Biochemist: Which surface does this nanobody cover on its target, an HNH domain-containing protein from Pseudomonadota?

Target: MRFIDIAFIVPPEGFADKVIAAQEDDDENIDKHSYVWRECKTSLKQASYDKCYYCEMKDIRSDGTVDHYRPKSKYKWAAYRFDNFRFACTFCNSRRTDQKTGEVGGKGANFPLFEGCVRATCPEESDNELPLLLDPCNAADPDALDYRTDGATVPKSEIETDPQRMRAVTSIEAYHLNHSDLQEARRQTAIEIQEKIIEAEASMKRFTNGDITARQAYSSAIRDLKRRLDQRAELSAFSKRVLQAYRNKPLVEQILAAA

Starting nanobody: QVQLVESGGGLVQAGGSLRLSCAASGFTFSEYHMGWYRQAPGKQRELVAAITNDGGIFYADFVKGRFTISRGNAKNTVYLQMNSLSVEDTAVYYCATWLLASGNKPAQAYWGQGTQVTVSS

Structure prediction before any mutation:
Amino acid sequence: MRFIDIAFIVPPEGFADKVIAAQEDDDENIDKHSYVWRECKTSLKQASYDKCYYCEMKDIRSDGTVDHYRPKSKYKWAAYRFDNFRFACTFCNSRRTDQKTGEVGGKGANFPLFEGCVRATCPEESDNELPLLLDPCNAADPDALDYRTDGATVPKSEIETDPQRMRAVTSIEAYHLNHSDLQEARRQTAIEIQEKIIEAEASMKRFTNGDITARQAYSSAIRDLKRRLDQRAELSAFSKRVLQAYRNKPLVEQILAAA
Amino acid sequence: QVQLVESGGGLVQAGGSLRLSCAASGFTFSEYHMGWYRQAPGKQRELVAAITNDGGIFYADFVKGRFTISRGNAKNTVYLQMNSLSVEDTAVYYCATWLLASGNKPAQAYWGQGTQVTVSS
Repeated sequence: MRFIDIAFIVPPEGFADKVIAAQEDDDENIDKHSYVWRECKTSLKQASYDKCYYCEMKDIRSDGTVDHYRPKSKYKWAAYRFDNFRFACTFCNSRRTDQKTGEVGGKGANFPLFEGCVRATCPEESDNELPLLLDPCNAADPDALDYRTDGATVPKSEIETDPQRMRAVTSIEAYHLNHSDLQEARRQTAIEIQEKIIEAEASMKRFTNGDITARQAYSSAIRDLKRRLDQRAELSAFSKRVLQAYRNKPLVEQILAAA
Repeated sequence: QVQLVESGGGLVQAGGSLRLSCAASGFTFSEYHMGWYRQAPGKQRELVAAITNDGGIFYADFVKGRFTISRGNAKNTVYLQMNSLSVEDTAVYYCATWLLASGNKPAQAYWGQGTQVTVSS
């Protein structure tokens, strides 16, 4: 999960007029006005370089979807709000069974709150609402997650009473962030990073031993590792965490310091 | 009634500089986010730089420190200083303004007509 600042995303032309027109209809008819959020998909998708806001994967099987962070079934007042829209893949948004583990996940209309919290009924009340789901459009929320080099997503805080730990645990389950296919994609990414580090070290060793042509191979390996940290890269938050595990190597420290 | 008028485009040699300006009218300028987008032939319109109503700044990765966005609220104008231009920067540059939803007001966006920037090798 990587922070997406929604303030820098421009709504499509004519969005306000379409919202005004849709709001003249009854709340029972919200789904008849799906053009309001469907037409935002290009703008939202472009802001993440086509990556899902929740898992950072590009959806190779579909063009993705516009997710309501606060689901329209529970939050009628949020149904047409641009700041409530997220670009999501089908794994994170749709209820699905993992065929390898039998586990069911996907956000759907799930929006749990902390115990005793009452749902906001208008935009002004939402500032006092306490959602359990992490929001990629909240600057602090991506940092509630951590990653293992085996591809697992885990809570960053180990403190049981930390509210951010509860939000991370709930979000990992609800967004299905440890779906076996997604965990395998991260695991494979970690292997590729390790192999590239080995290539970089071998090339530098050849260069210091008198093979001056090895400098170009070293530079290429460094560039490939830097590209994985780019905000355009799939799984860039995961890749950063993997590189941090190799921080004892000077070449890795230099890559991380330059990022 | 909302108007965004870009100026400062033109032909420039690679390595050169241009300063784009966007004069805004018909809304309360200080309340809106401002930004620059560009569109090269056959490509999608892409964000170049944005500046929020409270002064937060974003640059696309391809900018790489070459461009600077600023806003003059007293003049109702947003600027894009473009340095170290290359052929890949050739595009129509659009000024945009937007406000996210506030209370019962929906999110709003307006675009300028665009100004051509052409970088020759």

Structural biologist: It covers helices and a loop near the N-terminus, roughly Asp5 to Ile20, and neighbouring patches including Arg81 to Asp83 and Asp230 to Arg232. Numbering runs sequentially along each chain, with no antibody scheme. Every structure and outcome here is computed; nothing is measured.

Biochemist: The best design so far serves as the template for each round. Binder Phe58, in CDR2, rests against target Phe8. Does phenylalanine 58 to leucine make it stick better?

Structural biologist: No, predicted binding is worse, so the template stays. The variant has no reliable pose. Perhaps this design needs the larger ring against the target.

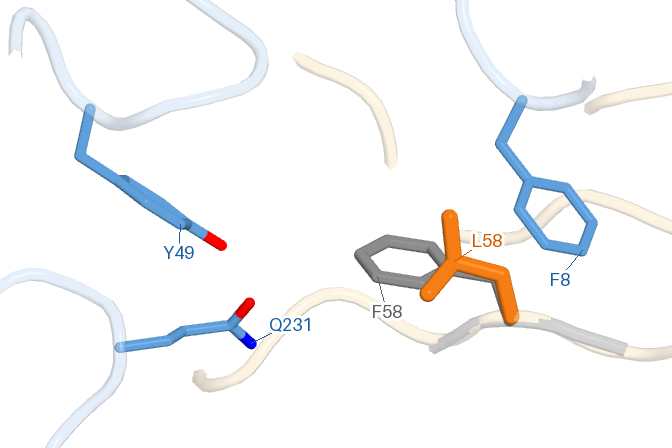
Phenylalanine 58 to leucine, overlaid on the earlier pose, with the old side chain gray, the new one orange and target Phe8, Tyr49 and Gln231 blue. These views use one predicted model apiece and draw its polar contacts as dashes; only those that persist from model to model count as bonds in the text.

Biochemist: In the binder's CDR3, Ala101 grazes target Arg81 and Asp83, and Gln108 grazes target Ala16. Would alanine 101 to valine with glutamine 108 to threonine be an upgrade?

Structural biologist: No, a large predicted downgrade. The binder cannot be placed with confidence, so contacts offer no explanation, and neither mutation can be blamed alone.

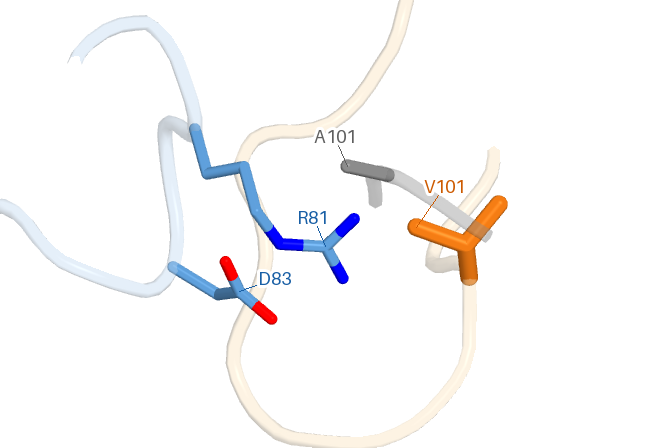
Alanine 101 to valine, overlaid on the earlier pose, with target Arg81 and Asp83.

Biochemist: The backbone of binder Gly103, in CDR3, hydrogen-bonds to target Arg81. Does glycine 103 to leucine lose or gain affinity?

Structural biologist: It loses predicted affinity, and no dependable pose emerges. The loop may need a backbone shape that glycine adopts more easily than other residues.

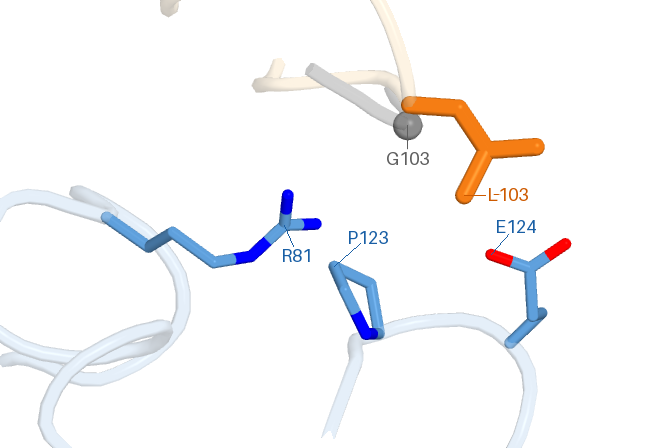
Glycine 103 to leucine, with target Arg81, Pro123 and Glu124.

Biochemist: Binder Gly56, in CDR2, brushes target Phe8, while Ala109, in CDR3, sits against target Pro11. Good or bad for binding: glycine 56 to arginine with alanine 109 to serine?

Structural biologist: Good, by a large predicted margin, and this becomes the template. Arg56 forms a salt bridge with target Asp5. Ser109 keeps the contact with target Pro11 and hydrogen-bonds to its backbone. Both plausibly supply partners for polar groups on the target, but this round cannot divide the credit.

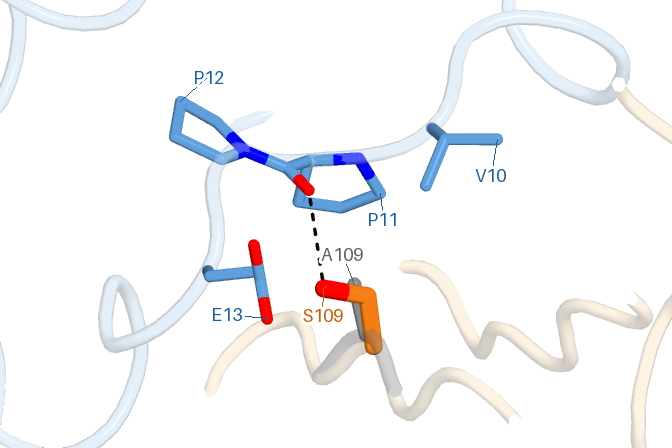
Alanine 109 to serine, with target Val10, Pro11, Pro12 and Glu13.

Biochemist: Binder His33, in CDR1, leans on target Ala7. Does histidine 33 to isoleucine improve binding?

Structural biologist: No, modelled binding is far worse, without a trustworthy pose. A branched aliphatic side chain may be a poor substitute for the flat, polar ring.

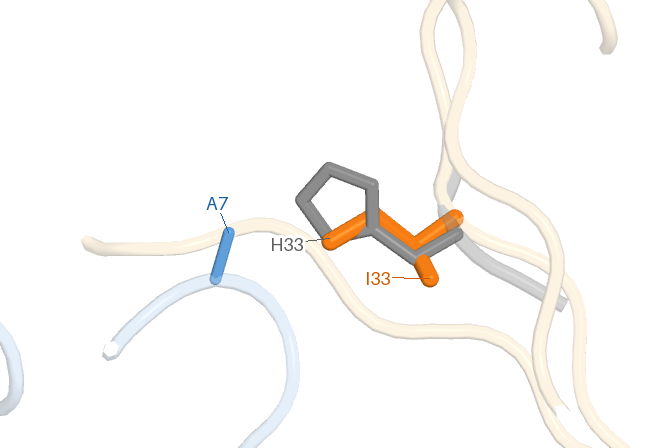
Histidine 33 to isoleucine, with target Ala7.

Biochemist: Binder Arg56 pairs with target Asp5. Suppose someone changes arginine 56 to tyrosine. Is that an upgrade?

Structural biologist: No, a steep computed downgrade. Tyrosine lies against target Phe8, but the salt bridge disappears, the pose shifts, and binder Ala101 stops packing against target Arg81. Aromatic contact apparently cannot replace the charge pair.

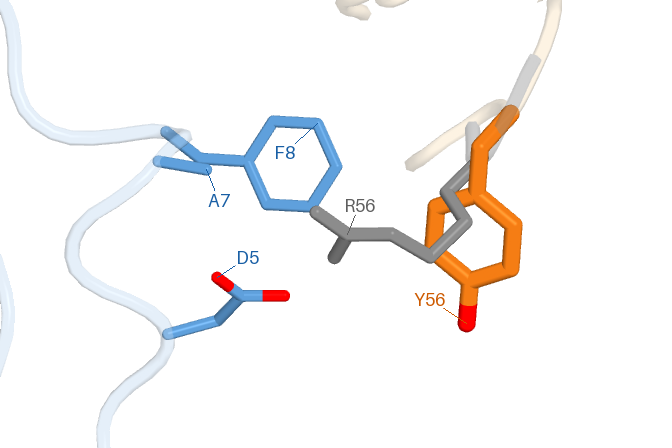
Arginine 56 to tyrosine, with target Asp5, Ala7 and Phe8.

Biochemist: Binder Ile57, in CDR2, only just reaches target Phe8. Does isoleucine 57 to leucine gain or lose affinity?

Structural biologist: Neither, as predicted, so the template keeps isoleucine. Leucine makes the same glancing contact, probably too marginal for the change in branching to matter.

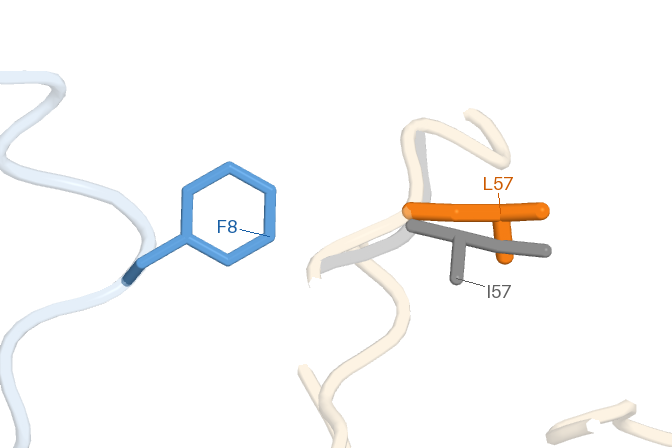
Isoleucine 57 to leucine, with target Phe8.

Biochemist: In this template, binder Ala101 touches target Arg81 and makes a backbone hydrogen bond to it. Is alanine 101 to proline good or bad?

Structural biologist: Good: predicted binding improves, and proline joins the template. That hydrogen bond goes, but the ring nestles against target Arg81, Phe82 and Asp83. Broader packing, and perhaps a stiffer loop, may outweigh the loss.

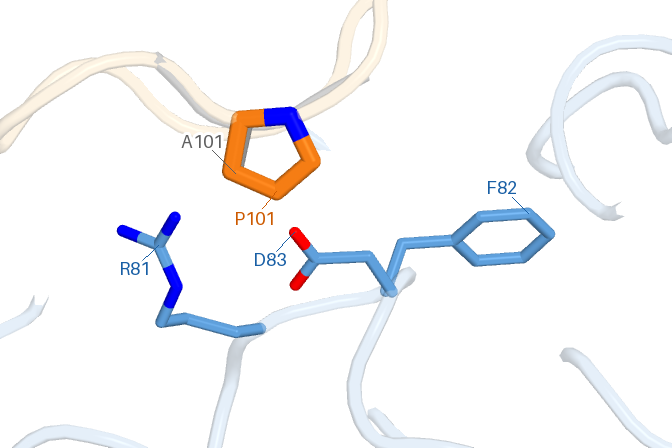
Alanine 101 to proline, with target Arg81, Phe82 and Asp83.

Biochemist: Binder Arg56 still bridges to target Asp5. Does arginine 56 to phenylalanine make the binder hold more tightly?

Structural biologist: No, expected binding is much weaker. The uncharged ring gives up the bridge and scarcely reaches target Phe8. Binder His33 also loses its packing against target Ala7, and binder Asp61 its salt bridge with target Arg232. Together with tyrosine, this suggests that the positive charge matters here.

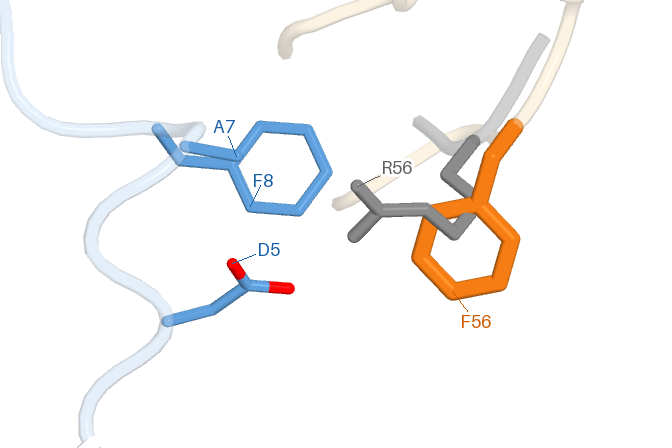
Arginine 56 to phenylalanine, with target Asp5, Ala7 and Phe8.

Biochemist: Binder Gly103 retains its backbone bond to target Arg81. Would glycine 103 to isoleucine be an upgrade?

Structural biologist: No, a predicted downgrade. Isoleucine meets target Glu124, while binder Ser102 takes over the backbone bond to target Arg81. As with leucine, the loop may pay a price for accommodating a bulky side chain.

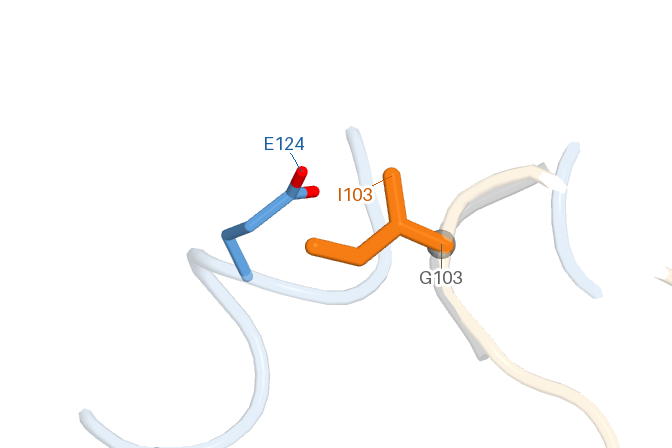
Glycine 103 to isoleucine, with target Glu124.

Biochemist: Binder Leu99, in CDR3, skims target Pro11. Does leucine 99 to tryptophan lose or gain affinity?

Structural biologist: Neither gain nor loss is predicted, and leucine stays. Tryptophan hardly engages that proline either, so its bulk probably lies outside the interface. Binder Leu100 loses its packing against target Ala7, and binder Ser109 a hydrogen bond to target Pro12's backbone, without evident cost.

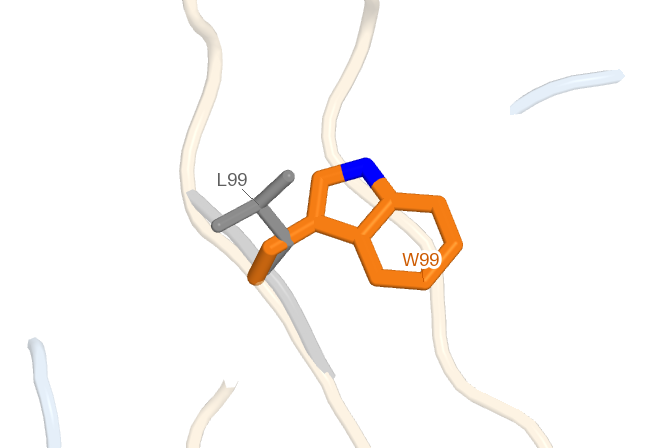
Leucine 99 to tryptophan, with no target residue near enough to be drawn.

Biochemist: Binder Phe58 still lies against target Phe8. On the present template, is phenylalanine 58 to leucine good or bad?

Structural biologist: Good: modelled binding improves, and Leu58 enters the template. Leucine packs against the same target ring, so the contacts do not explain the gain. This mutation hurts the starting design, which suggests that its effect depends on the binder's other residues, now including Arg56, Pro101 and Ser109.

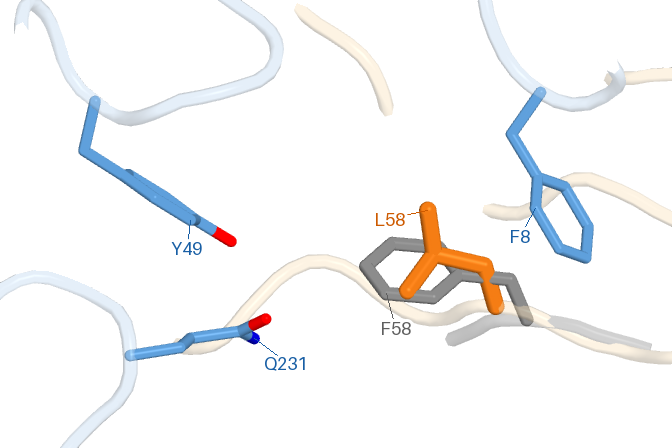
Phenylalanine 58 to leucine, with target Phe8, Tyr49 and Gln231.

Biochemist: Binder Ala107, in CDR3, sits among target Pro11, Phe15 and Phe82. Does alanine 107 to phenylalanine make it stick better?

Structural biologist: No, predicted binding is far worse, with no convincing pose. A methyl group probably fills this hydrophobic recess, leaving no room for a ring.

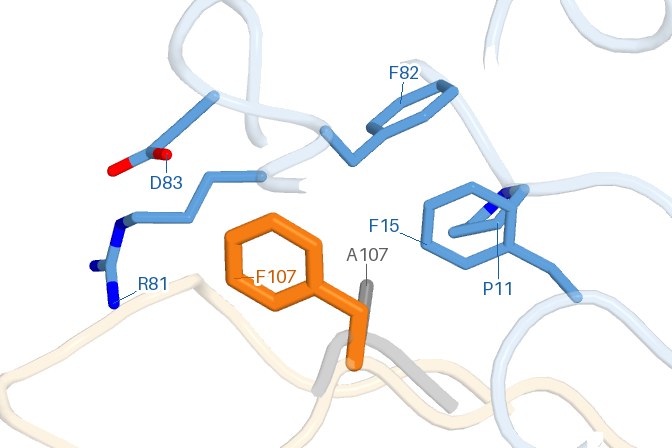
Alanine 107 to phenylalanine, with target Pro11, Phe15, Arg81, Phe82 and Asp83.

Biochemist: Binder Trp98, in CDR3, contacts target Phe8, Val10 and Pro11 and hydrogen-bonds to target Ala7's backbone. Binder Gln108 now rests on target Ala16. Would tryptophan 98 to valine with glutamine 108 to isoleucine be an upgrade?

Structural biologist: No, a severe computed downgrade, and the binder's placement is uncertain. Valine has neither tryptophan's broad surface nor its side-chain hydrogen-bond donor. That is a plausible cause, although the accompanying mutation may contribute.

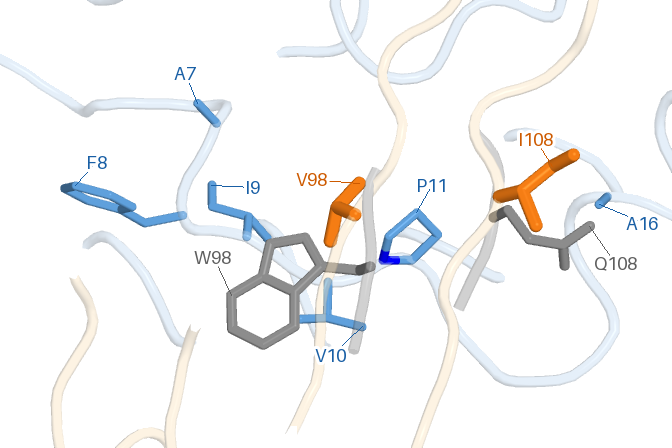
Tryptophan 98 to valine and glutamine 108 to isoleucine, with target Ala7 through Pro11 and Ala16.

Biochemist: Binder Ser109 touches target Pro11 and hydrogen-bonds to the backbone of target Pro11 and Pro12. Does serine 109 to lysine gain or lose affinity?

Structural biologist: It loses a great deal of predicted affinity and has no reliable pose. Lysine is probably too long for a spot beside the target's backbone that accommodates alanine or serine.

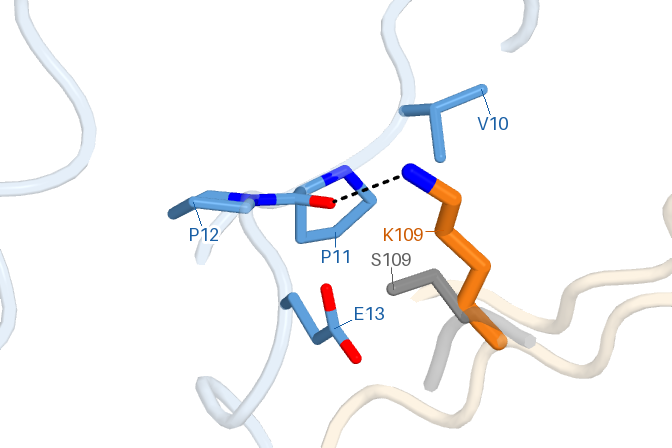
Serine 109 to lysine, with target Val10, Pro11, Pro12 and Glu13.

Biochemist: Binder Gln108 lies against target Ala16. Good or bad: glutamine 108 to tyrosine?

Structural biologist: Neither, in the prediction, so glutamine remains. Tyrosine keeps that contact, while binder Leu100 loses its packing against target Phe82. The small target alanine may have little more to offer a larger partner.

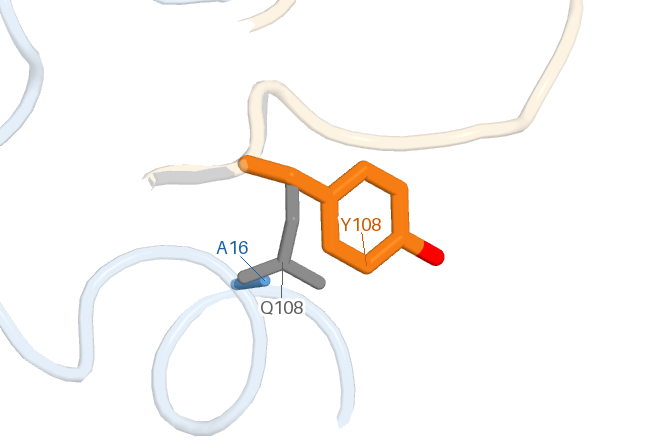
Glutamine 108 to tyrosine, with target Ala16.

Biochemist: Binder Ala50, in CDR2, contacts target Phe8, and binder Gln108 still meets target Ala16. Does alanine 50 to phenylalanine with glutamine 108 to glutamate improve binding?

Structural biologist: No, modelled binding is far worse. Phe50 reaches target Phe8 and Val10, while Glu108 merely grazes target Pro11 and Ala16. Elsewhere in the binder, Trp98 loses its packing against target Phe8, Trp111 its packing against target Val10, and Ser109 its bond to target Pro12. The new ring may crowd its neighbours away, but its effect cannot be separated from glutamate's.

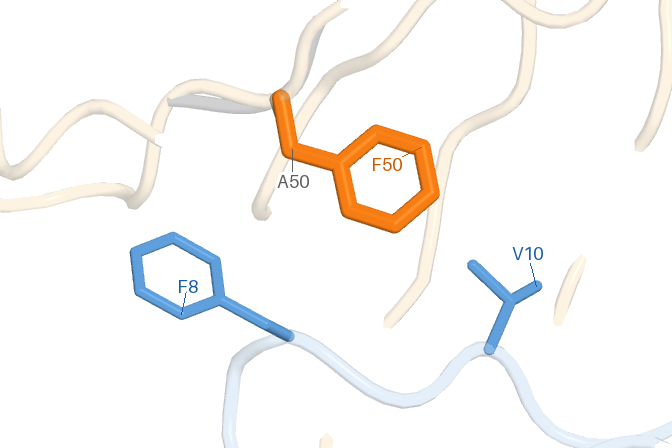
Alanine 50 to phenylalanine, with target Phe8 and Val10.

Biochemist: Which design ranks highest overall?

Structural biologist: The one carrying glycine 56 to arginine, phenylalanine 58 to leucine, alanine 101 to proline and alanine 109 to serine. It is predicted to bind far better than the start.

Its sequence: QVQLVESGGGLVQAGGSLRLSCAASGFTFSEYHMGWYRQAPGKQRELVAAITNDGRILYADFVKGRFTISRGNAKNTVYLQMNSLSVEDTAVYYCATWLLPSGNKPAQSYWGQGTQVTVSS

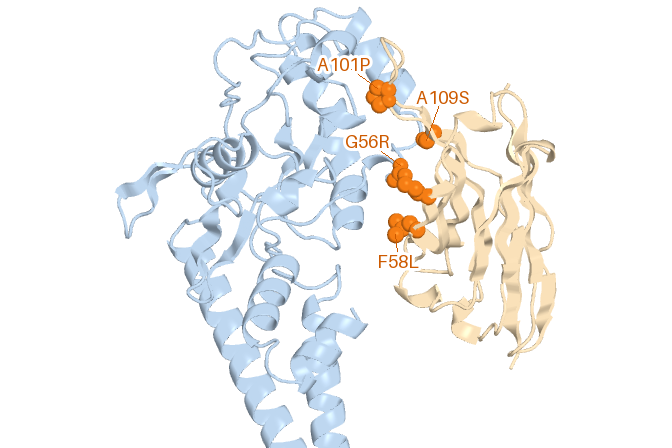
The whole final complex, with the target pale blue, the binder pale orange and the side chains that differ from the start as orange spheres.

Biochemist: What does this target want from a binder?

Structural biologist: The predictions favor close hydrophobic packing around target Phe8, Val10, Pro11 and Phe82. Binder Trp98 spans the first three, supported by Leu58 and the framework residues Tyr37 and Trp111, while binder Leu100 and Pro101 cover the fourth. Around that core, they favor a positive arginine at binder position 56 facing target Asp5, a small hydrogen-bonding serine at 109, histidine at 33 and glycine at 103.

They disfavor aromatics at binder position 56, bulk at 103, 107 or 109 and, less certainly because those mutations come in pairs, enlarging Ala50 or shrinking Trp98. The single mutations at 57, 99 and 108 change little. Leucine at 58 is favored only in the improved template, so a mutation is best judged in the design that will carry it.